User: The target is the minor tail protein from Phrappuccinovirus, possibly just one domain of it.

Target sequence: MNWELVLTSTAIATVLSTVVAGWFARPKQKSEARKFDTDADLAVTDLNVRHAREEADRAQAAREEAERSRNACRQSLVRSLDLSDVILDAFERMIAVLRAGRLPTPDEIDEIVSETIVPTRRTVRELRP

Starting minibinder sequence: SLRELMLSAKRVLRTSDPTYDEIVRLAELELELAEAVVAGDPDATRRAANRVARFVEEIERRN

Predicted starting complex, target first:
């Protein structure tokens, strides 16, 4: 079970370490030495950098929106799971009274309603936008 | 039984990657079931439980 995961994890760590080491060894100084040819070349490069930066900003915004949507869906899922437990609790409480050989009193019904139905209705309302 | 149905609904929510609309719809159906149970109406309870069961099966079949 864990042996192949351990070997796979080691390979991933090695690749990541190699990429990081390659990134630090990159020669930045040579690129700067070549930049003195013309003002027109610098202007085109600056426009390309600005465009790439704008595209990166839009991509980041899209990722953040997707994360918010996924988090909202996950939160709704947790609330829906909790709702199932609340409904089951209401059922079990009513069954417990019947097992004691009696019907629930109006006060017991009101208590169950206030503790289960009202919160459940609120949860469903919160799930809808 | 109602317990088994609720456990099935929870299992489907955990395992079937439901859409937001499916999560909301299942919650609405479960609320209807809770209301029928508290009202003590066995026919309404059975009908609401059947609606939950059919929707759970529909989600499972999709996946």
């Amino acid at each position: 079970m864990n042996w192949e995961l351990v070997l796979t994890s080691t390979a991933i760590a090695t690749v990541l370490s190699t990429v990081v080491a390659g990134w630090f060894a990159r020669p930045k100084q040579k690129s700067e030495a070549r930049k003195f040819d013309t003002d027109a070349d610098l202007a085109v490069t600056d426009l390309n950098v600005r465009h790439a930066r704008e595209e990166a900003d839009r991509a980041q915004a899209a990722r953040e929106e997707a994360e918010r949507s996924r988090n909202a869906c996950r939160q709704s899922l947790v609330r829906s799971l909790d709702l199932s437990d609340v409904i089951l609790d209401a059922f079990e409480r009513m069954i417990a009274v019947l097992r004691a050989g009696r019907l629930p009193t109006p006060d017991e019904i009101d208590e169950i309603v206030s503790e289960t139905i009202v919160p459940t209705r609120r949860t469903v309302r919160e799930l809808r936008p | 039984s109602l317990r088994e149905l609720m456990l099935s609904a929870k299992r489907v929510l955990r395992t079937s990657d439901p859409t937001y609309d499916e999560i909301v719809r299942l919650a609405e159906l479960e609320l209807e079931l809770a209301e029928a149970v508290v009202a003590g109406d066995p026919d309404a309870t059975r009908r609401a439980a059947n609606r939950v069961a059919r929707f759970v099966e529909e989600i499972e079949r999709r996946n």

Expert: All structures and binding changes here come from computational predictions, not measurements.

User: What does Glu35→Tyr do to the binder's affinity for the target?

Expert: It lowers the predicted affinity. Glu35, on the binder's second helix, forms a salt bridge with the target's Arg121 and rests against its Ile117. With tyrosine, no reliable binding arrangement emerges, possibly because a neutral ring cannot replace that charge pairing.

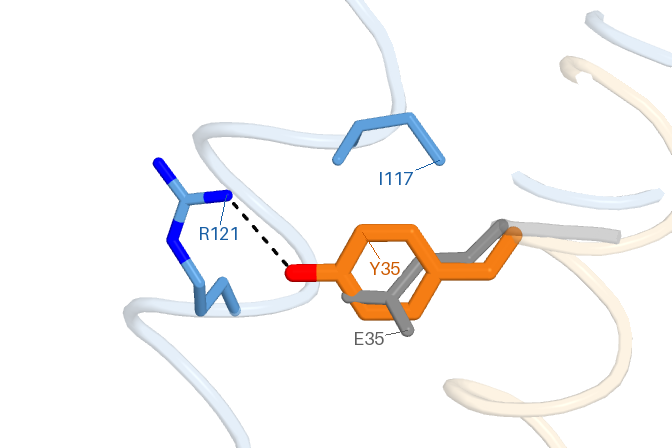
Glu35→Tyr beside the target's Ile117 and Arg121, with the old side chain gray, the new one orange and target residues blue. Here and below, any dashes link polar atoms that lie close in one sampled model; the text follows the consensus of the predictions, so the two can differ.

User: Should I prioritize Phe55→Arg when choosing which binders to make?

Expert: There is no particular reason to, as predicted binding is about the same. Neither side chain makes steady contact with the target from this spot on the third helix.

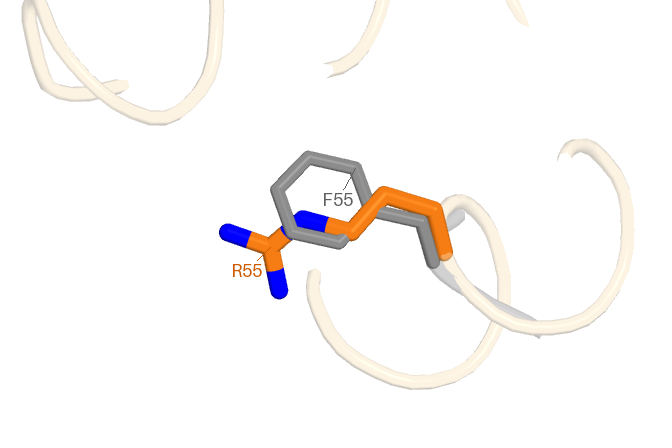
Phe55→Arg, with no target residue near enough to draw.

User: Does Glu32→Asp retain, exceed or fall short of the parent sequence's binding?

Expert: It retains it in the prediction. The mutation shortens a second-helix side chain while keeping its charge, and neither version consistently touches the target.

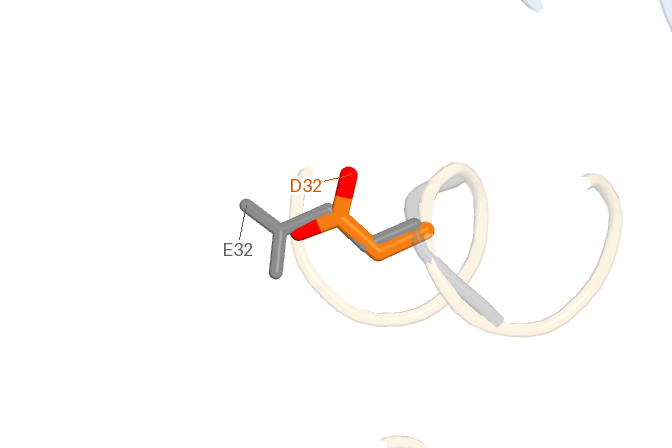
Glu32→Asp, with no target residue in close range.

User: How does Tyr20→Gln affect affinity?

Expert: Predicted affinity rises, and this design becomes the parent sequence. Early in the second helix, tyrosine lies against the target's Ser76 and hydrogen-bonds to its Leu127 backbone. Glutamine keeps that bond and adds one to Ser76, so a flexible amide seems to suit these polar partners better. The binder's Glu35 loses contact with the target's Ile117.

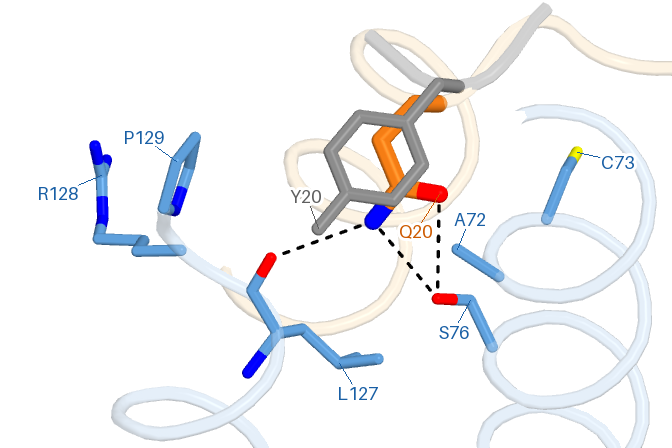
Tyr20→Gln among target residues including Cys73, Ser76, Leu127 and Arg128.

User: Should Glu35→Arg be a priority?

Expert: No, predicted binding falls sharply. Glutamate pairs with the target's Arg121, whereas the arginine design has no dependable pose. Replacing attraction with repulsion could explain why it suffers more than the tyrosine design.

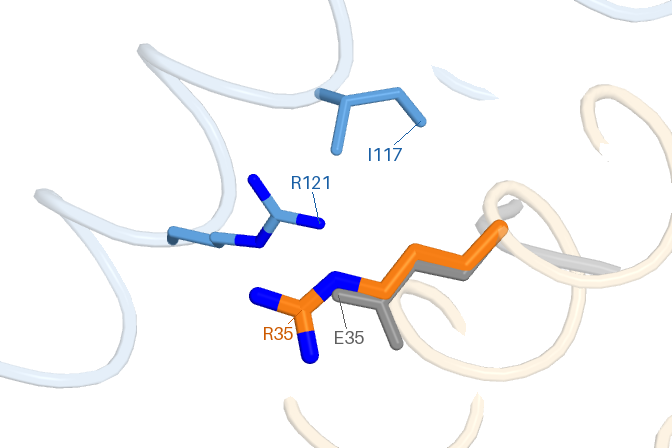
Glu35→Arg laid onto the parent sequence's pose, near the target's Ile117 and Arg121.

User: How does Glu30→Ser compare with the parent sequence?

Expert: Its predicted binding falls short. From the second helix, glutamate hydrogen-bonds to the target's Ser84 and lies along its Ile87. Serine only grazes Ile87 and is probably too short to preserve the bond.

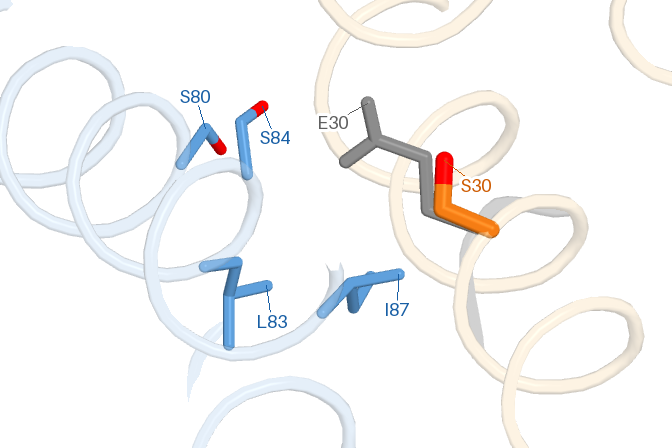
Glu30→Ser facing the target's Ser80, Leu83, Ser84 and Ile87.

User: What happens to affinity with Leu31→Phe?

Expert: It is predicted to drop. Leucine, midway along the second helix, nestles against the target's Thr120, Arg121 and Val124. Phenylalanine keeps these contacts and reaches Ile117 too, but the binder's Glu35 loses its salt bridge to Arg121. The larger ring may disturb that pairing, at a cost the added packing cannot repay.

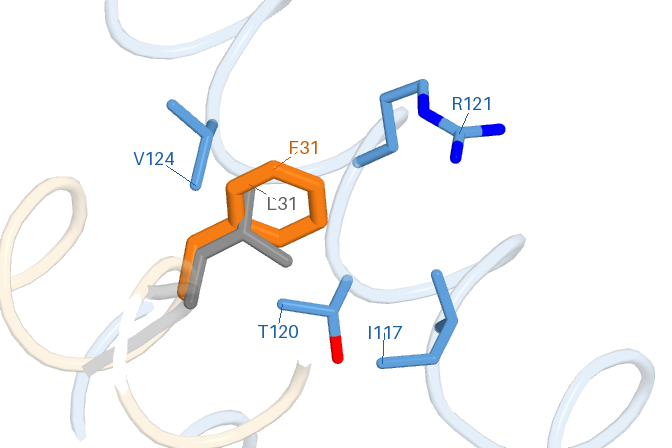
Leu31→Phe against the target's Ile117, Thr120, Arg121 and Val124.

User: Is Arg3→Lys worth prioritizing?

Expert: Not especially, since modelled binding hardly changes. On the first helix, arginine touches the target's Leu88 and forms a salt bridge with its Glu92. Lysine keeps only the Leu88 contact, suggesting that this bridge is dispensable.

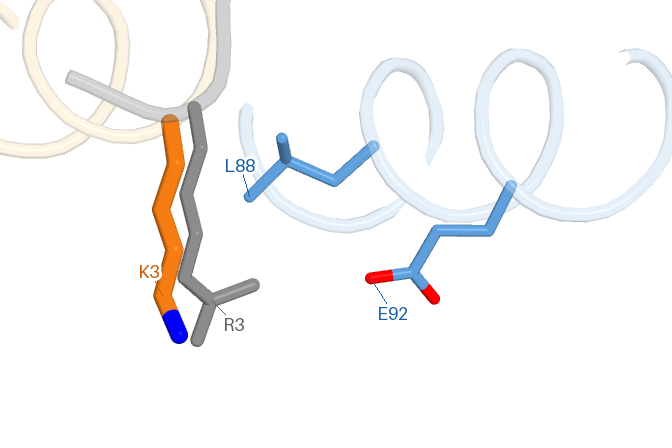
Arg3→Lys near the target's Leu88 and Glu92.

User: Does Ile23→Ala match the parent sequence's binding?

Expert: It falls far short in the prediction. Isoleucine, on the second helix, sits against the target's Ser76 and Leu77, and with alanine no convincing complex forms. A lone methyl group probably leaves too much of this space empty.

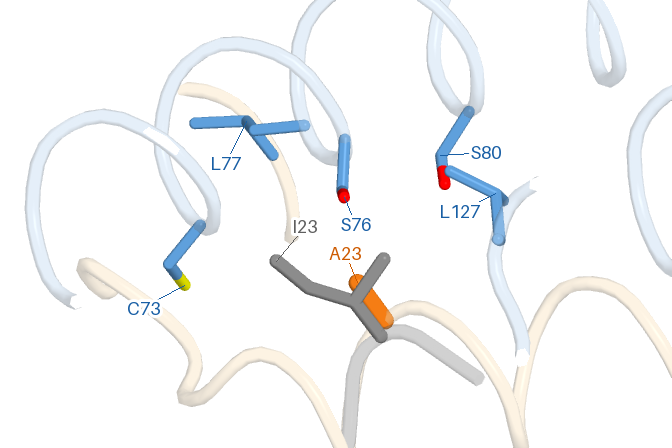
Ile23→Ala with the target's Cys73, Ser76, Leu77, Ser80 and Leu127.

User: What does Ile23→Val do to affinity?

Expert: Nothing meaningful; predicted affinity holds steady. Valine keeps the target's Leu77 and trades Ser76 for Leu127. Elsewhere, the binder's Arg3 and Asp17 gain salt bridges to the target's Asp89 and Arg70, respectively, while some first-helix packing disappears. A branched hydrophobic side chain apparently suffices, though the parent sequence keeps isoleucine.

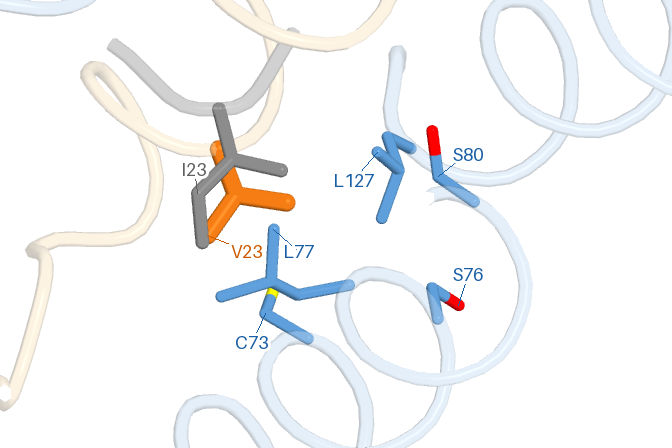
Ile23→Val surrounded by the target's Cys73, Ser76, Leu77, Ser80 and Leu127.

User: Should I favor Pro18→Arg?

Expert: No, binding is expected to weaken. In the loop between the first two helices, proline just brushes the target's Cys73 and Leu77, while arginine packs against Leu77. These contacts don't explain the decline, though proline's rigidity may help shape the loop.

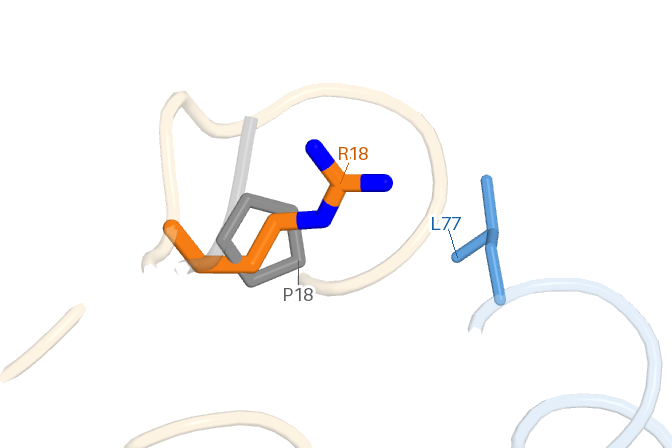
Pro18→Arg next to the target's Leu77.

User: Where does Leu2→Ile stand against the parent sequence?

Expert: It retains about the same predicted binding. At the start of the first helix, both side chains meet the target's Phe91, and their similar size and hydrophobicity seem to serve equally well.

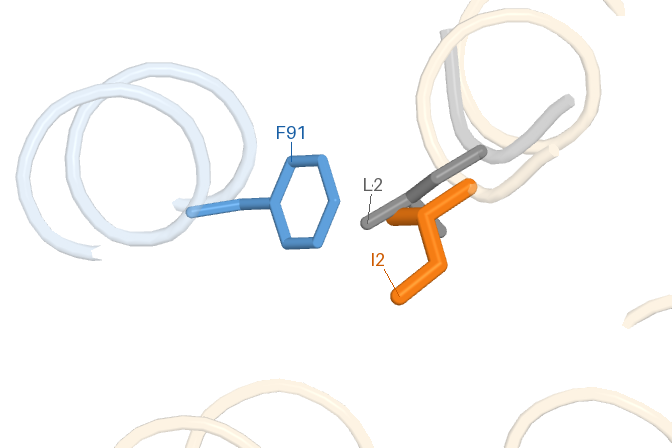
Leu2→Ile beside the target's Phe91.

User: How does Arg14→Leu change affinity?

Expert: It raises predicted affinity substantially, making this design the parent sequence. Both side chains touch the target's Leu81 from late in the first helix, but leucine likely suits that nonpolar surface better than a charged group does.

Other contacts shift and may contribute. The binder's Pro18 settles against the target's Leu77, its Ile23 reaches Cys73, and its Glu30 hydrogen-bonds to Ser80. Meanwhile, the binder's Lys10 leaves the target's Ser84, and its Leu13 leaves Leu77 and Ser80.

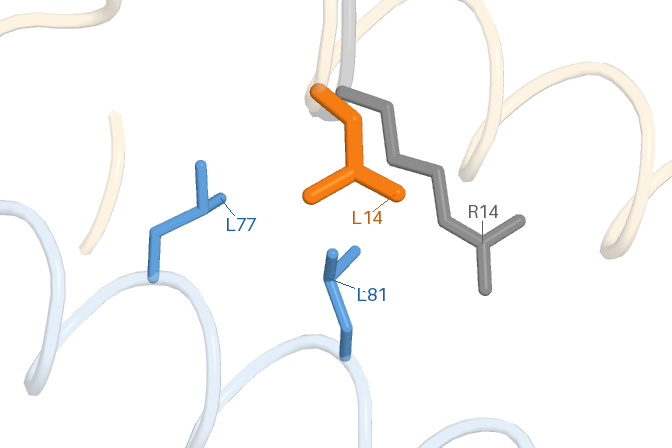
Arg14→Leu alongside the target's Leu77 and Leu81.

User: Would you prioritize Met6→Glu?

Expert: No, predicted binding falls. Methionine, on the first helix, lies against the target's Ser84 and Leu88. Glutamate keeps these contacts and hydrogen-bonds to Ser84 and the Asp85 backbone, but brings its negative charge close to Asp85's. Repulsion and lost hydrophobicity may outweigh those bonds, along with new salt bridges from the binder's Arg3 to the target's Asp85 and Asp89.

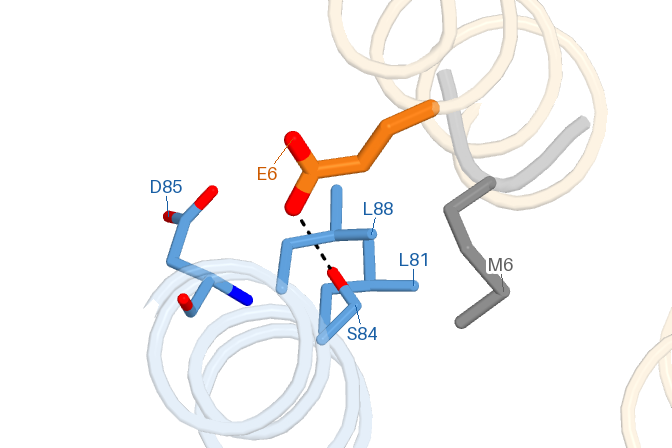
Met6→Glu near the target's Leu81, Ser84, Asp85 and Leu88.

User: Does Val37→Ala retain, exceed or fall short of the parent sequence's binding?

Expert: It is predicted to fall short. Late in the second helix, valine touches the target's Ala90 and Phe91, while alanine reaches only Phe91. The binder's Met6 gains contact with the target's Ile87 and Phe91, but its Pro18, Ile23 and Val24 each lose some packing. The smaller side chain probably fills this hydrophobic patch less well.

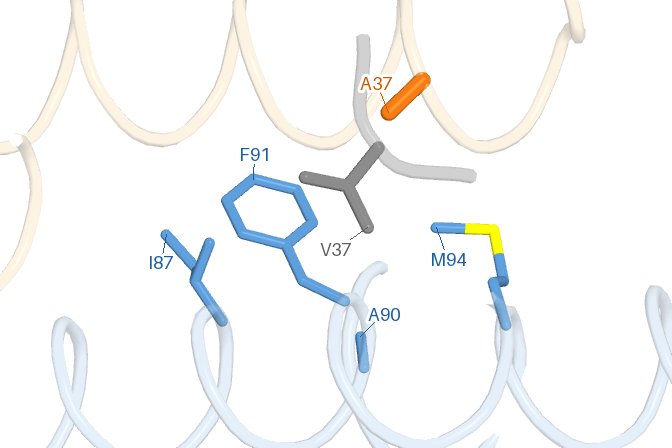
Val37→Ala facing the target's Ile87, Ala90, Phe91 and Met94.

User: What is the effect of Glu35→Ser on affinity?

Expert: Predicted affinity goes down. Serine loses the salt bridge to the target's Arg121 and only skims its Ile117. Among other shifts, the binder's Gln20 loses its hydrogen bond to the target's Ser76. With tyrosine, arginine and serine all faring worse, the negative charge is the likely common factor.

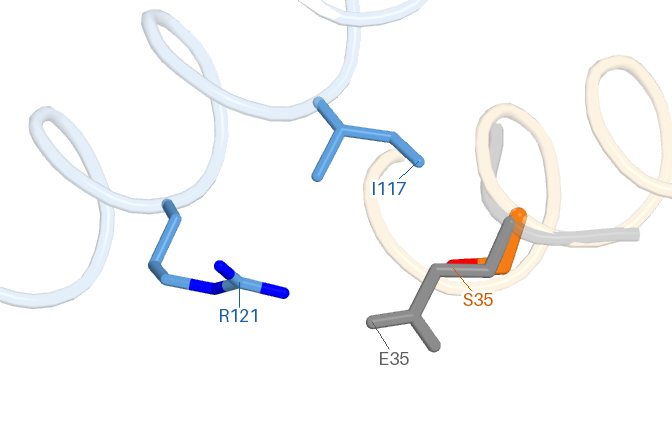
Glu35→Ser beside the target's Ile117 and Arg121.

User: Which design comes out best overall?

Expert: The one carrying Tyr20→Gln and Arg14→Leu, which has a confidently modelled interface and is predicted to bind far better than the starting design.

Final sequence: SLRELMLSAKRVLLTSDPTQDEIVRLAELELELAEAVVAGDPDATRRAANRVARFVEEIERRN

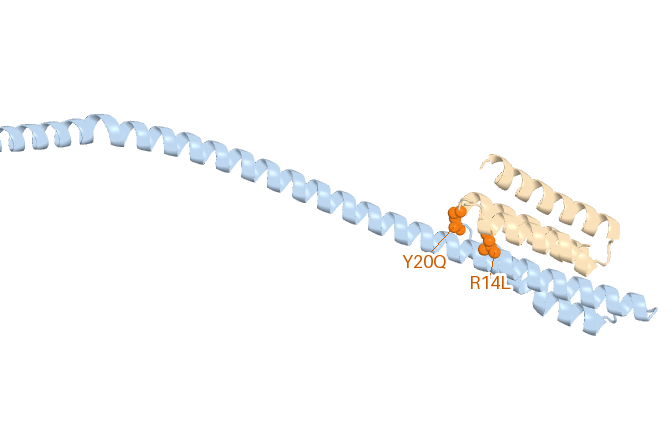
The final complex, with the target pale blue, the binder pale orange, and the Arg14→Leu and Tyr20→Gln side chains as orange spheres.

User: What does this target want from a binder?

Expert: The predictions favor hydrophobic side chains of moderate size along the binder's first two helices. That means leucine at 14 against the target's Leu81, isoleucine or valine at 23 against Leu77, leucine at 31 against Thr120, Arg121 and Val124, and valine at 37 against Ala90 and Phe91. Methionine at 6 covers the target's Leu88, and leucine or isoleucine at 2 meets its Phe91.

They also favor well-placed polar groups: glutamine at 20 for the target's Ser76 and Leu127 backbone, glutamate at 30 for Ser80 and Ser84, and glutamate at 35 for Arg121. The binder's loop does better with Pro18 than with arginine, while positions 3, 32 and 55 tolerate the mutations tried.

The changes to avoid are removing or reversing the charge at 35, shrinking 23 or 37 to alanine or 30 to serine, enlarging 31 to phenylalanine, and placing an acid at 6 beside the target's Asp85. Extra contacts alone do not ensure better predicted binding, particularly when they come with a like charge nearby or cost the salt bridge to the target's Arg121.